Interviewer: The target is a GNAT family acetyltransferase from Stigmatella: MGDSAGEFEIITATHPWQVQQARTLILEYAAALGIHLDFQDFTREMNAFPADYAPPGGCLFIATGDHGPGGCAGLRPLTPGVCEMRRLYVRSRHRQQGLGQRLALAVIAEARARRYTSMRLDTLPTMHIAIGLYRSLGFQPAAPSGTSAPEGALFFELKL

The starting minibinder is: MTKEELIDVIVEVFKERGVEPKSKEEALDIFIKLRKEYAKEENEEGEDHGMTKEQLVEQLIGFNNPEAIAIMANMLLDWAEEQ

Modelled complex:
């Protein structure tokens, strides 16, 4: 009996090749999302990658395994003391095995270690599985923060 | 990007993967079909599987990211092989 969830390790992307793996996963995320992204903002982020995820304020996580990465997540600063979780993505073949929760928990733990006081995210209302995860982690609905987000996006906040 | 550039990206990926469409038009048709099948089967993240070919082509052109389109093509082929 093989449990592929136990075959992944959540790591910080620090080497250039790990950063490139995260970039490729985020491009795959865009394809899987069905092209609901703001193309100008997304293109700008990818051209400047690792962009806001670069140290010291940001961070990228990869779920690494024997047959390639299973997913990713990003942490970026927004305003003093406030960060954002972005680009939480798990490849379809690895879903429903707790990997998304493990990635989100890694982002939250890193934000706490860096002494951020709150974490925000936005998501589309149709992302029912992701919303369920965020609520289970303690995220609460929040007012828009004034950052650009897709039309109709929901905002969530977690006090750290 | 132009429609021709979009098709060229798709054709290059298909060539590398051993997919041999009879024409550039067929390459695009195969890609669009896989994209729609993927959206229908993996409907946990959105509801865009009902878009026309023309609508999808316009969105991909507007996305204007050849690298992302190549990654999408490879992902769709990997997904299709697993079905």
């Amino acid at each position: 009996m093989g449990d592929s969830a136990g075959e992944f390790e959540i790591i910080t992307a620090t080497h250039p090749w790990q950063v490139q793996q995260a970039r490729t996963l985020i491009l795959e995320y865009a394809a899987a999302l069905g092209i609901h992204l703001d193309f100008q903002d997304f293109t700008r982020e990818m051209n400047a990658f690792p962009a806001d995820y670069a140290p010291p304020g940001g961070c990228l996580f990869i779920a690494t395994g024997d047959h390639g990465p299973g997913g990713c997540a990003g942490l970026r600063p927004l305003t003093p003391g406030v960060c954002e979780m972005r680009r939480l993505y798990v490849r379809s073949r690895h879903r429903q095995q707790g990997l998304g929760q493990r990635l989100a928990l890694a982002v939250i733990a890193e934000a706490r270690a860096r002494r951020y006081t709150s974490m925000r995210l936005d998501t589309l209302p149709t992302m029912h599985i992701a919303i369920g995860l965020y609520r289970s982690l303690g995220f609460q609905p929040a007012a828009p923060s004034g950052t650009s987000a897709p039309e109709g996006a929901l905002f969530f906040e977690l006090k750290l | 990007m132009t429609k021709e550039e979009l098709i060229d990206v798709i054709v290059e990926v298909f060539k590398e993967r051993g997919v041999e469409p009879k024409s550039k038009e067929e390459a695009l048709d195969i890609f669009i079909k896989l994209r729609k099948e993927y959206a229908k089967e993996e409907n946990e993240e959105g509801e865009d599987h009902g878009m026309t070919k023309e609508q999808l082509v316009e969105q991909l052109i507007g996305f204007n990211n050849p690298e992302a389109i190549a990654i999408m093509a490879n992902m769709l082929l990997d997904w299709a092989e697993e079905q």

Designer: All structures and binding outcomes here are computed predictions, not experimental measurements.

Interviewer: What do the binder mutations G62A and M72A do in the first trial?

Designer: The modelled interaction gets much stronger, and this becomes the parent for further mutations. On helix 3, A62 rests against target F39, which glycine only grazed. On helix 4, A72 touches target A32 as well as A31. The pose shifts, bringing binder Y38 and E42 onto target L33. A shorter side chain at 72 may let the helices sit closer, though neither mutation is tested alone.

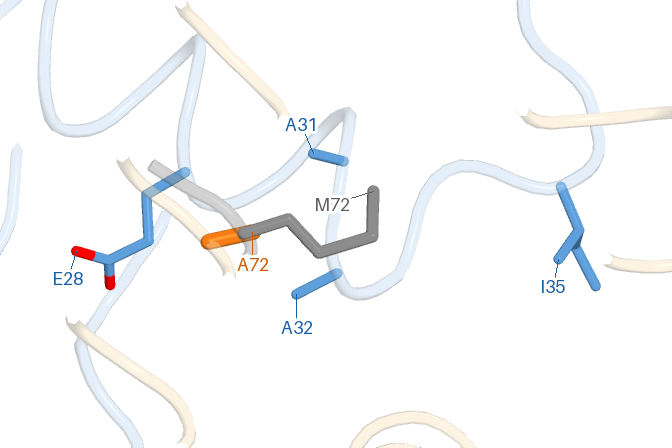
M72A beside target A31 and A32, with the old side chain gray, the new one orange and target residues blue. The close-ups each come from a single predicted structure, whose polar contacts are dashed; the text counts only contacts that most of the models share.

Interviewer: What about E45D with F63Y?

Designer: That scores far below the parent. The shorter loop residue D45 loses a hydrogen bond to target H128. On helix 3, Y63 keeps target A30, A31 and F39 but loses F42, perhaps because its hydroxyl suits that nonpolar patch poorly.

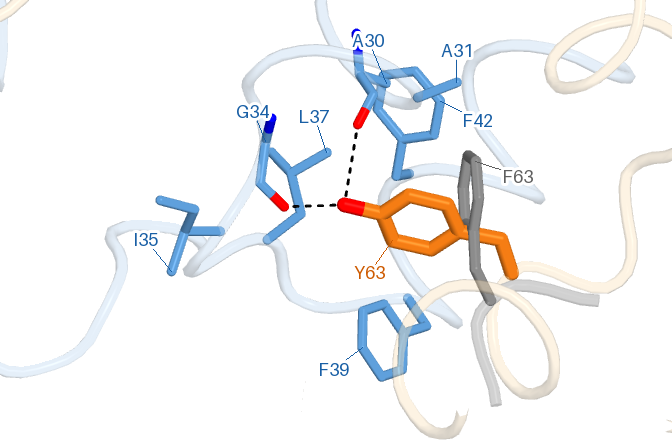
F63Y among target A30, A31, F39 and F42.

Interviewer: And E45A with M75R?

Designer: This is a better predicted binder and the new parent. On helix 4, M75 simply lay against target E28, whereas R75 forms a salt bridge with it. That plausibly outweighs the nearby positive charge of target R91 and A45's loss of the hydrogen bond to target H128.

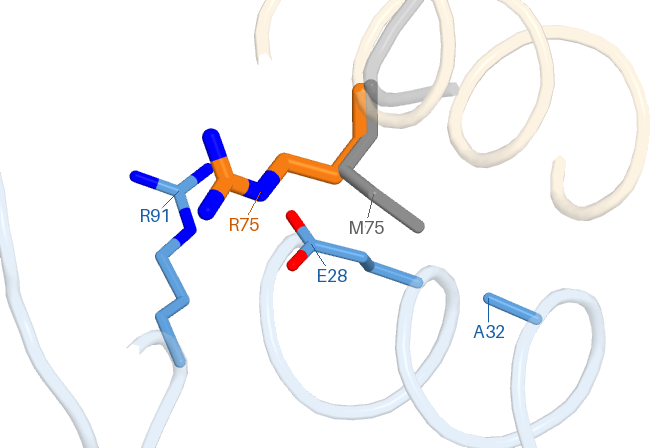
M75R with target E28 and R91.

Interviewer: How do L56Y and E82R fare?

Designer: They are predicted to be very damaging. Y56, on helix 3, gains contact with target I35. However, reversing the charge at 82, on helix 4, replaces a salt bridge to target R95 with likely repulsion from target R93.

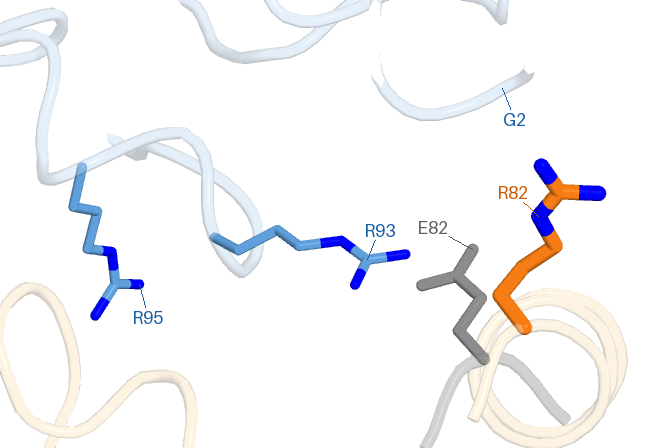
E82R near target R93 and R95.

Interviewer: What happens with F63Q and A72M?

Designer: The modelled interaction gets much weaker, and the binder cannot be placed reliably. Glutamine brings polarity where phenylalanine met target F39 and F42, while methionine restores bulk opposite target A31 and A32. Either could be responsible.

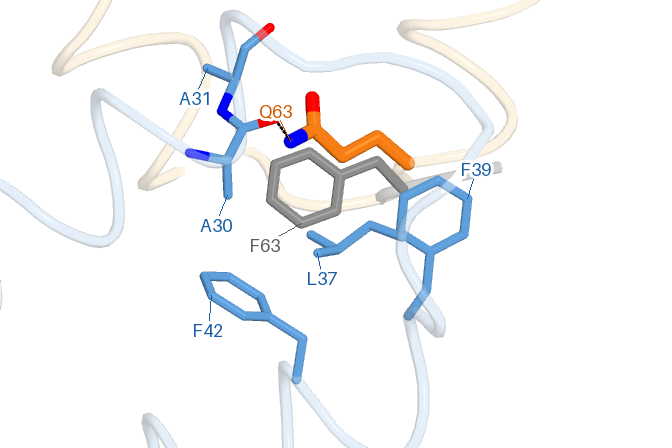
F63Q with target A30, A31, F39 and F42.

Interviewer: And R35V with M51A?

Designer: The pair scores far below the parent, with no dependable pose. R35, on helix 2, hydrogen-bonded to the backbone of target A31, which valine's side chain cannot do. Loop residue M51 had no steady target contact, but could matter to the binder's own shape.

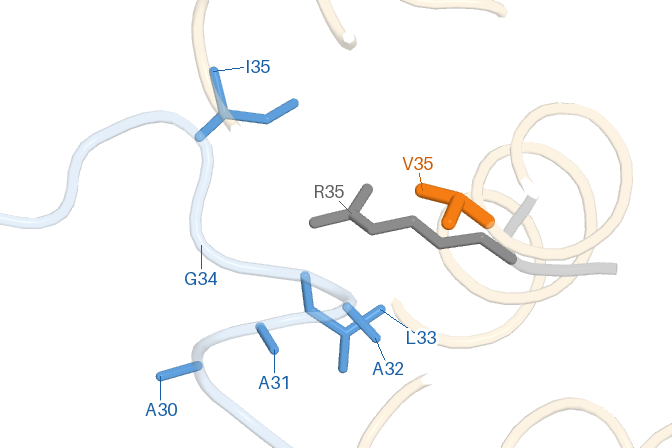
R35V beside target A31 and A32.

Interviewer: What about A72M with R75N?

Designer: It is a much poorer predicted binder, and its placement is uncertain. Neutral asparagine cannot keep the salt bridge to target E28, and methionine may crowd target A31 and A32.

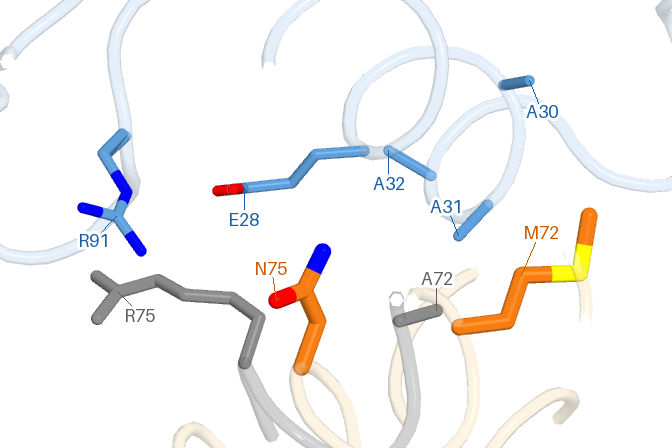
R75N and A72M with target E28, A31, A32 and R91.

Interviewer: What do I61V and F63L do?

Designer: The modelled interaction gets much stronger, making this the parent. Both lie on helix 3, where position 61 has no steady target contact before or after. L63 keeps phenylalanine's partners, target A30, A31, F39 and F42. Elsewhere, binder R35 reaches target L33, binder H49 meets target I35, and binder Q59 hydrogen-bonds to the backbone of target H36. The smaller leucine may let these residues settle in, though I61V could contribute from within the binder.

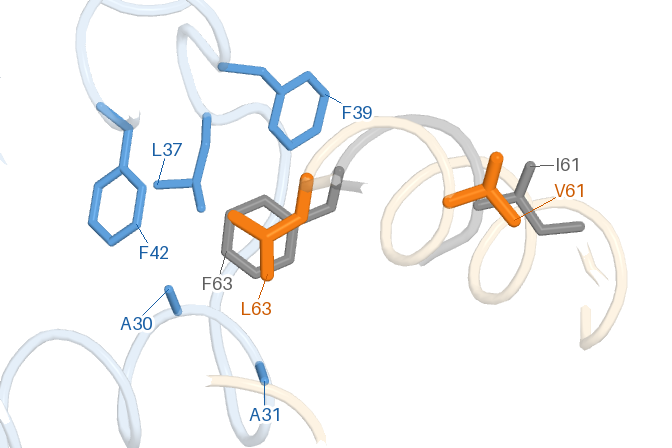
F63L and I61V with target A30, A31, F39 and F42.

Interviewer: How about R35M with A72R?

Designer: That is predicted to be very damaging, leaving no trustworthy pose. Methionine cannot replace arginine's hydrogen bonds to the backbone of target A31 and G34, and R72 is probably too large for alanine's place against target A31 and A32.

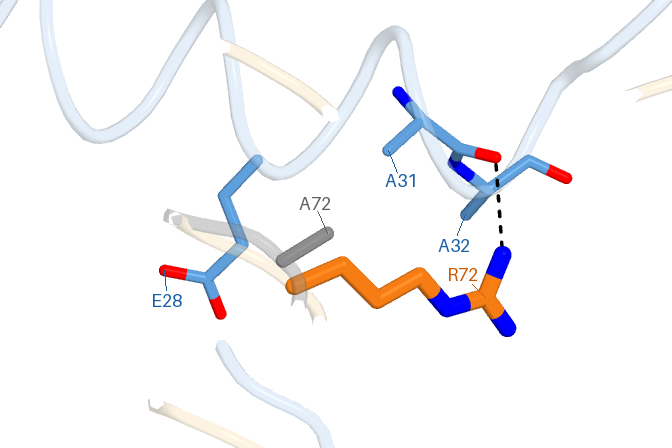
A72R near target E28, A31 and A32.

Interviewer: And E42H with N65M?

Designer: This scores below the parent. On helix 2, H42 still touches target L33, R91 and S92, but loses glutamate's hydrogen bonds to that serine. Loop residue M65 lies against target L27, F42, T43 and M46, where asparagine made little contact. The added packing apparently does not compensate.

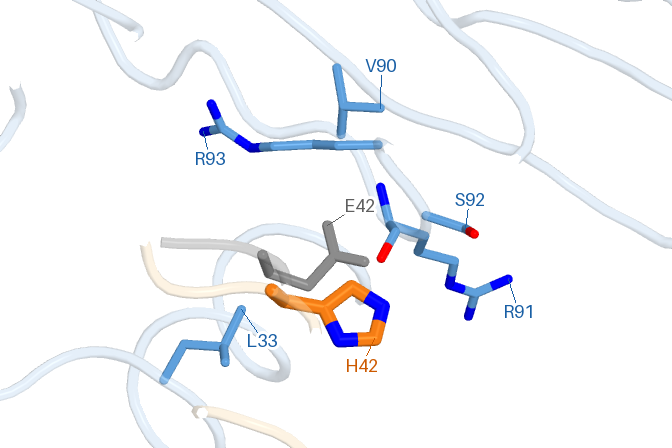
E42H with target L33, R91 and S92.

Interviewer: What comes of A72M with R75M?

Designer: The modelled interaction gets much weaker, and the pose becomes unreliable. Restoring both starting methionines gives up arginine's salt bridge to target E28 and hydrogen bond to target S92, while adding bulk opposite target A31 and A32.

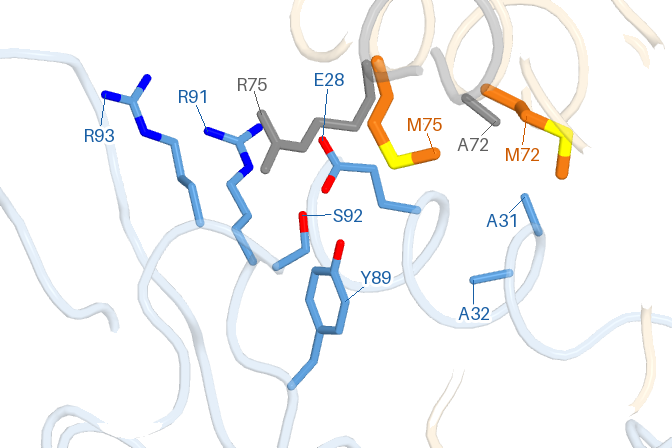
R75M and A72M with target E28, A31, A32 and S92.

Interviewer: And A72M with R75I?

Designer: It too is a much poorer predicted binder without a settled pose. Isoleucine cannot make arginine's polar contacts either. Since these replacements of R75 all come with A72M, the cost of losing arginine alone is unknown.

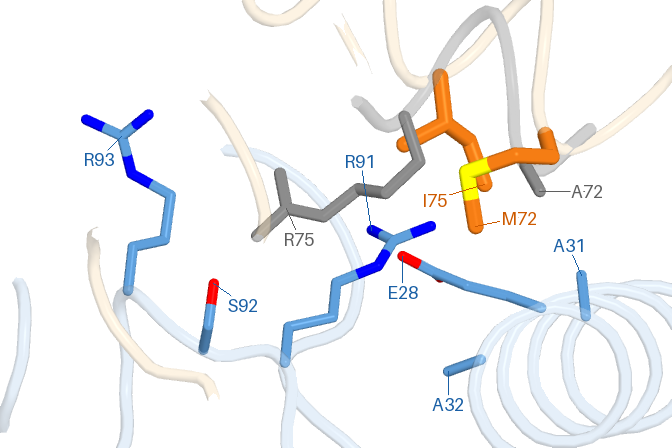
R75I and A72M near target E28, A31, A32 and R91.

Interviewer: What do H49L and E67F do?

Designer: They score far below the parent. Loop residue H49 touched target I35 and hydrogen-bonded to target T126, whereas leucine only brushes target L33 and G34. On helix 4, F67 stays against target L27 but forfeits the salt bridge to target R23. Both sites appear to benefit from a polar group.

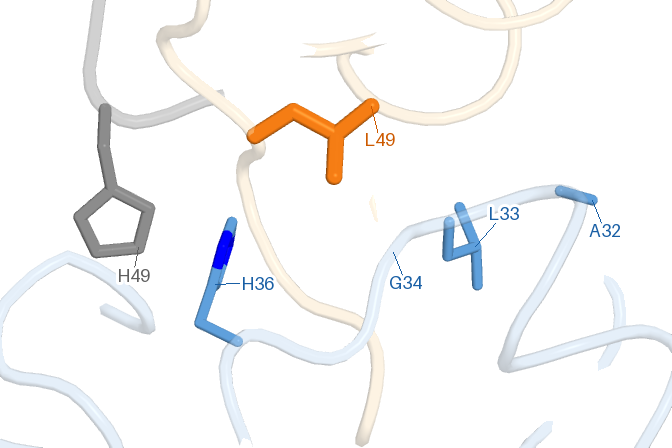
H49L near target L33 and G34, with the old binder laid onto the new pose.

Interviewer: How do E44I and I69W fare?

Designer: The modelled interaction gets weaker. In the loop, I44 keeps contact with target M127 and I129 but loses glutamate's hydrogen bond to the backbone of target A130, a plausible cause. On helix 4, W69 only grazes target A31, as isoleucine did.

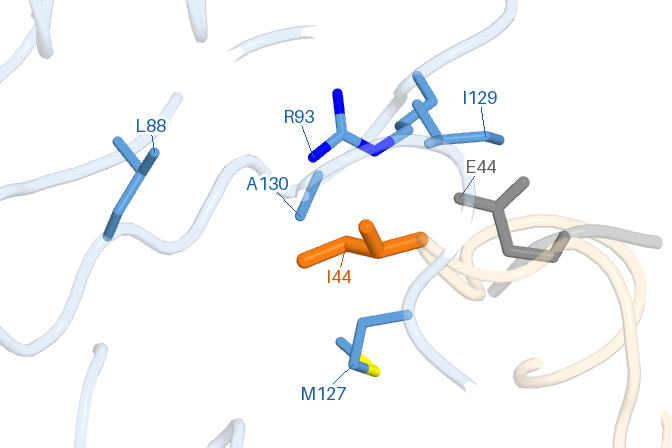
E44I near target M127, I129 and A130, with the old binder laid onto the new pose.

Interviewer: What about F31L with L63K?

Designer: The pair is predicted to be very damaging, with no clear placement. F31, on helix 2, hardly touched target A31, though it may support the binder's fold. Lysine puts a charge where leucine met target F39 and F42, and burying it would probably be costly.

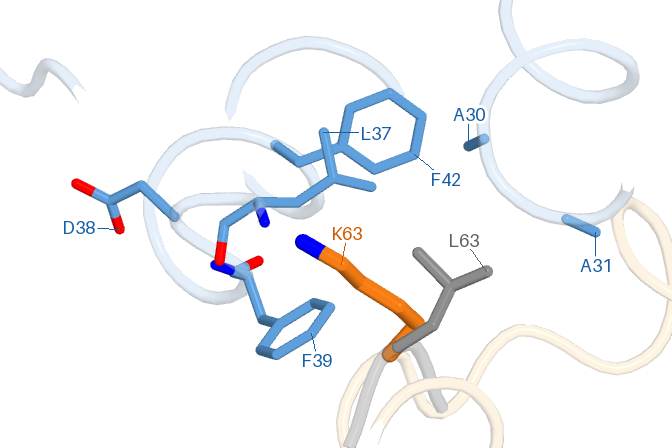
L63K near target F39 and F42, with the variant laid onto the earlier design's pose.

Interviewer: And Y38F with L63I?

Designer: That is a much poorer predicted binder. Without its hydroxyl, F38 on helix 2 loses the hydrogen bond to target Y89, along with contact to target S92. I63 keeps leucine's partners and adds a hydrogen bond from its backbone to target T43. This points toward Y38F, although isoleucine's branching may also alter the fit.

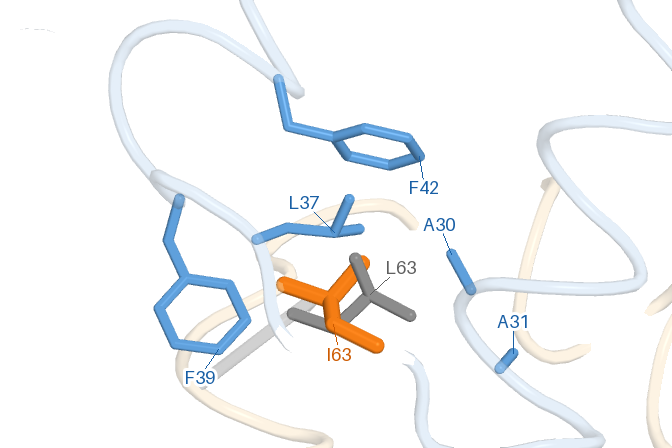
L63I among target A30, A31, F39 and F42.

Interviewer: What happens with R35V and E42L?

Designer: The design scores far below the parent. V35 still touches target A32 and L33 but loses the hydrogen bonds to the backbone of target A31 and G34. L42 loses those to target S92, though its backbone gains one to target R93. Nonpolar contact seems a poor substitute for these side-chain bonds.

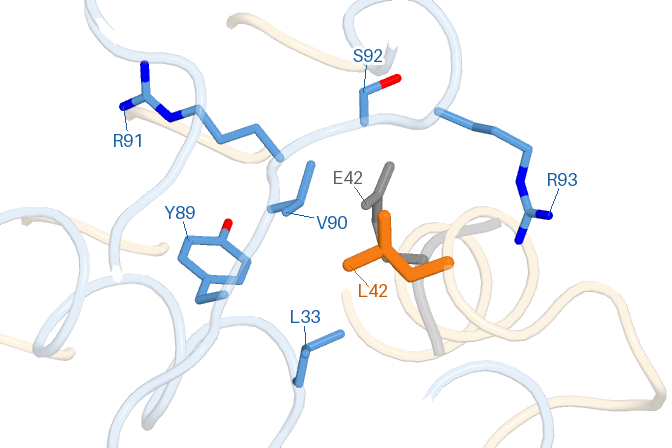
E42L with target L33, S92 and R93.

Interviewer: Which design is best overall?

Designer: The one from the eighth trial, a far better predicted binder than the start. It carries E45A, I61V, G62A, F63L, M72A and M75R: MTKEELIDVIVEVFKERGVEPKSKEEALDIFIKLRKEYAKEENEAGEDHGMTKEQLVEQLVALNNPEAIAIAANRLLDWAEEQ

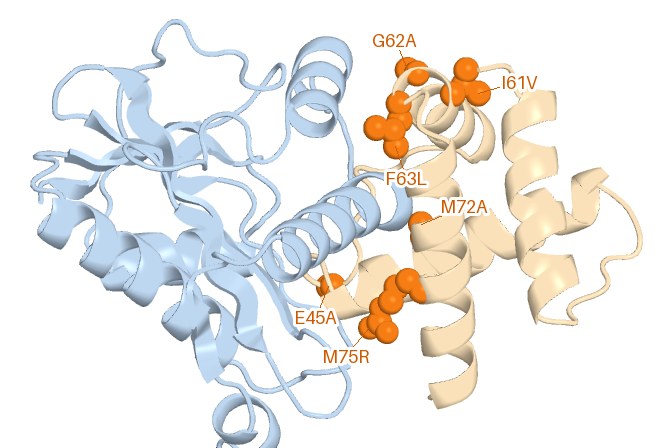
The final complex, with the target pale blue, the binder pale orange and side chains that differ from the start as orange spheres.

Interviewer: So what does this target want from a binder?

Designer: The predictions favor a compact nonpolar center: leucine at binder position 63 against target A30, A31, F39 and F42, alanine at 62 against target F39, and alanine at 72 against target A31 and A32.

Around it, they favor matched charges, with binder R75, E67 and E82 facing target E28, R23 and R93 respectively. They also favor hydrogen bonds from binder R35 and E44 to the target backbone, and from binder Y38, E42 and H49 to target Y89, S92 and T126.

Because the mutations come in pairs, each preference is an inference. Still, the predictions argue against bulk at binder position 72, polar or charged groups at 63, a positive charge at 82, and trading the surrounding polar contacts for hydrophobic ones.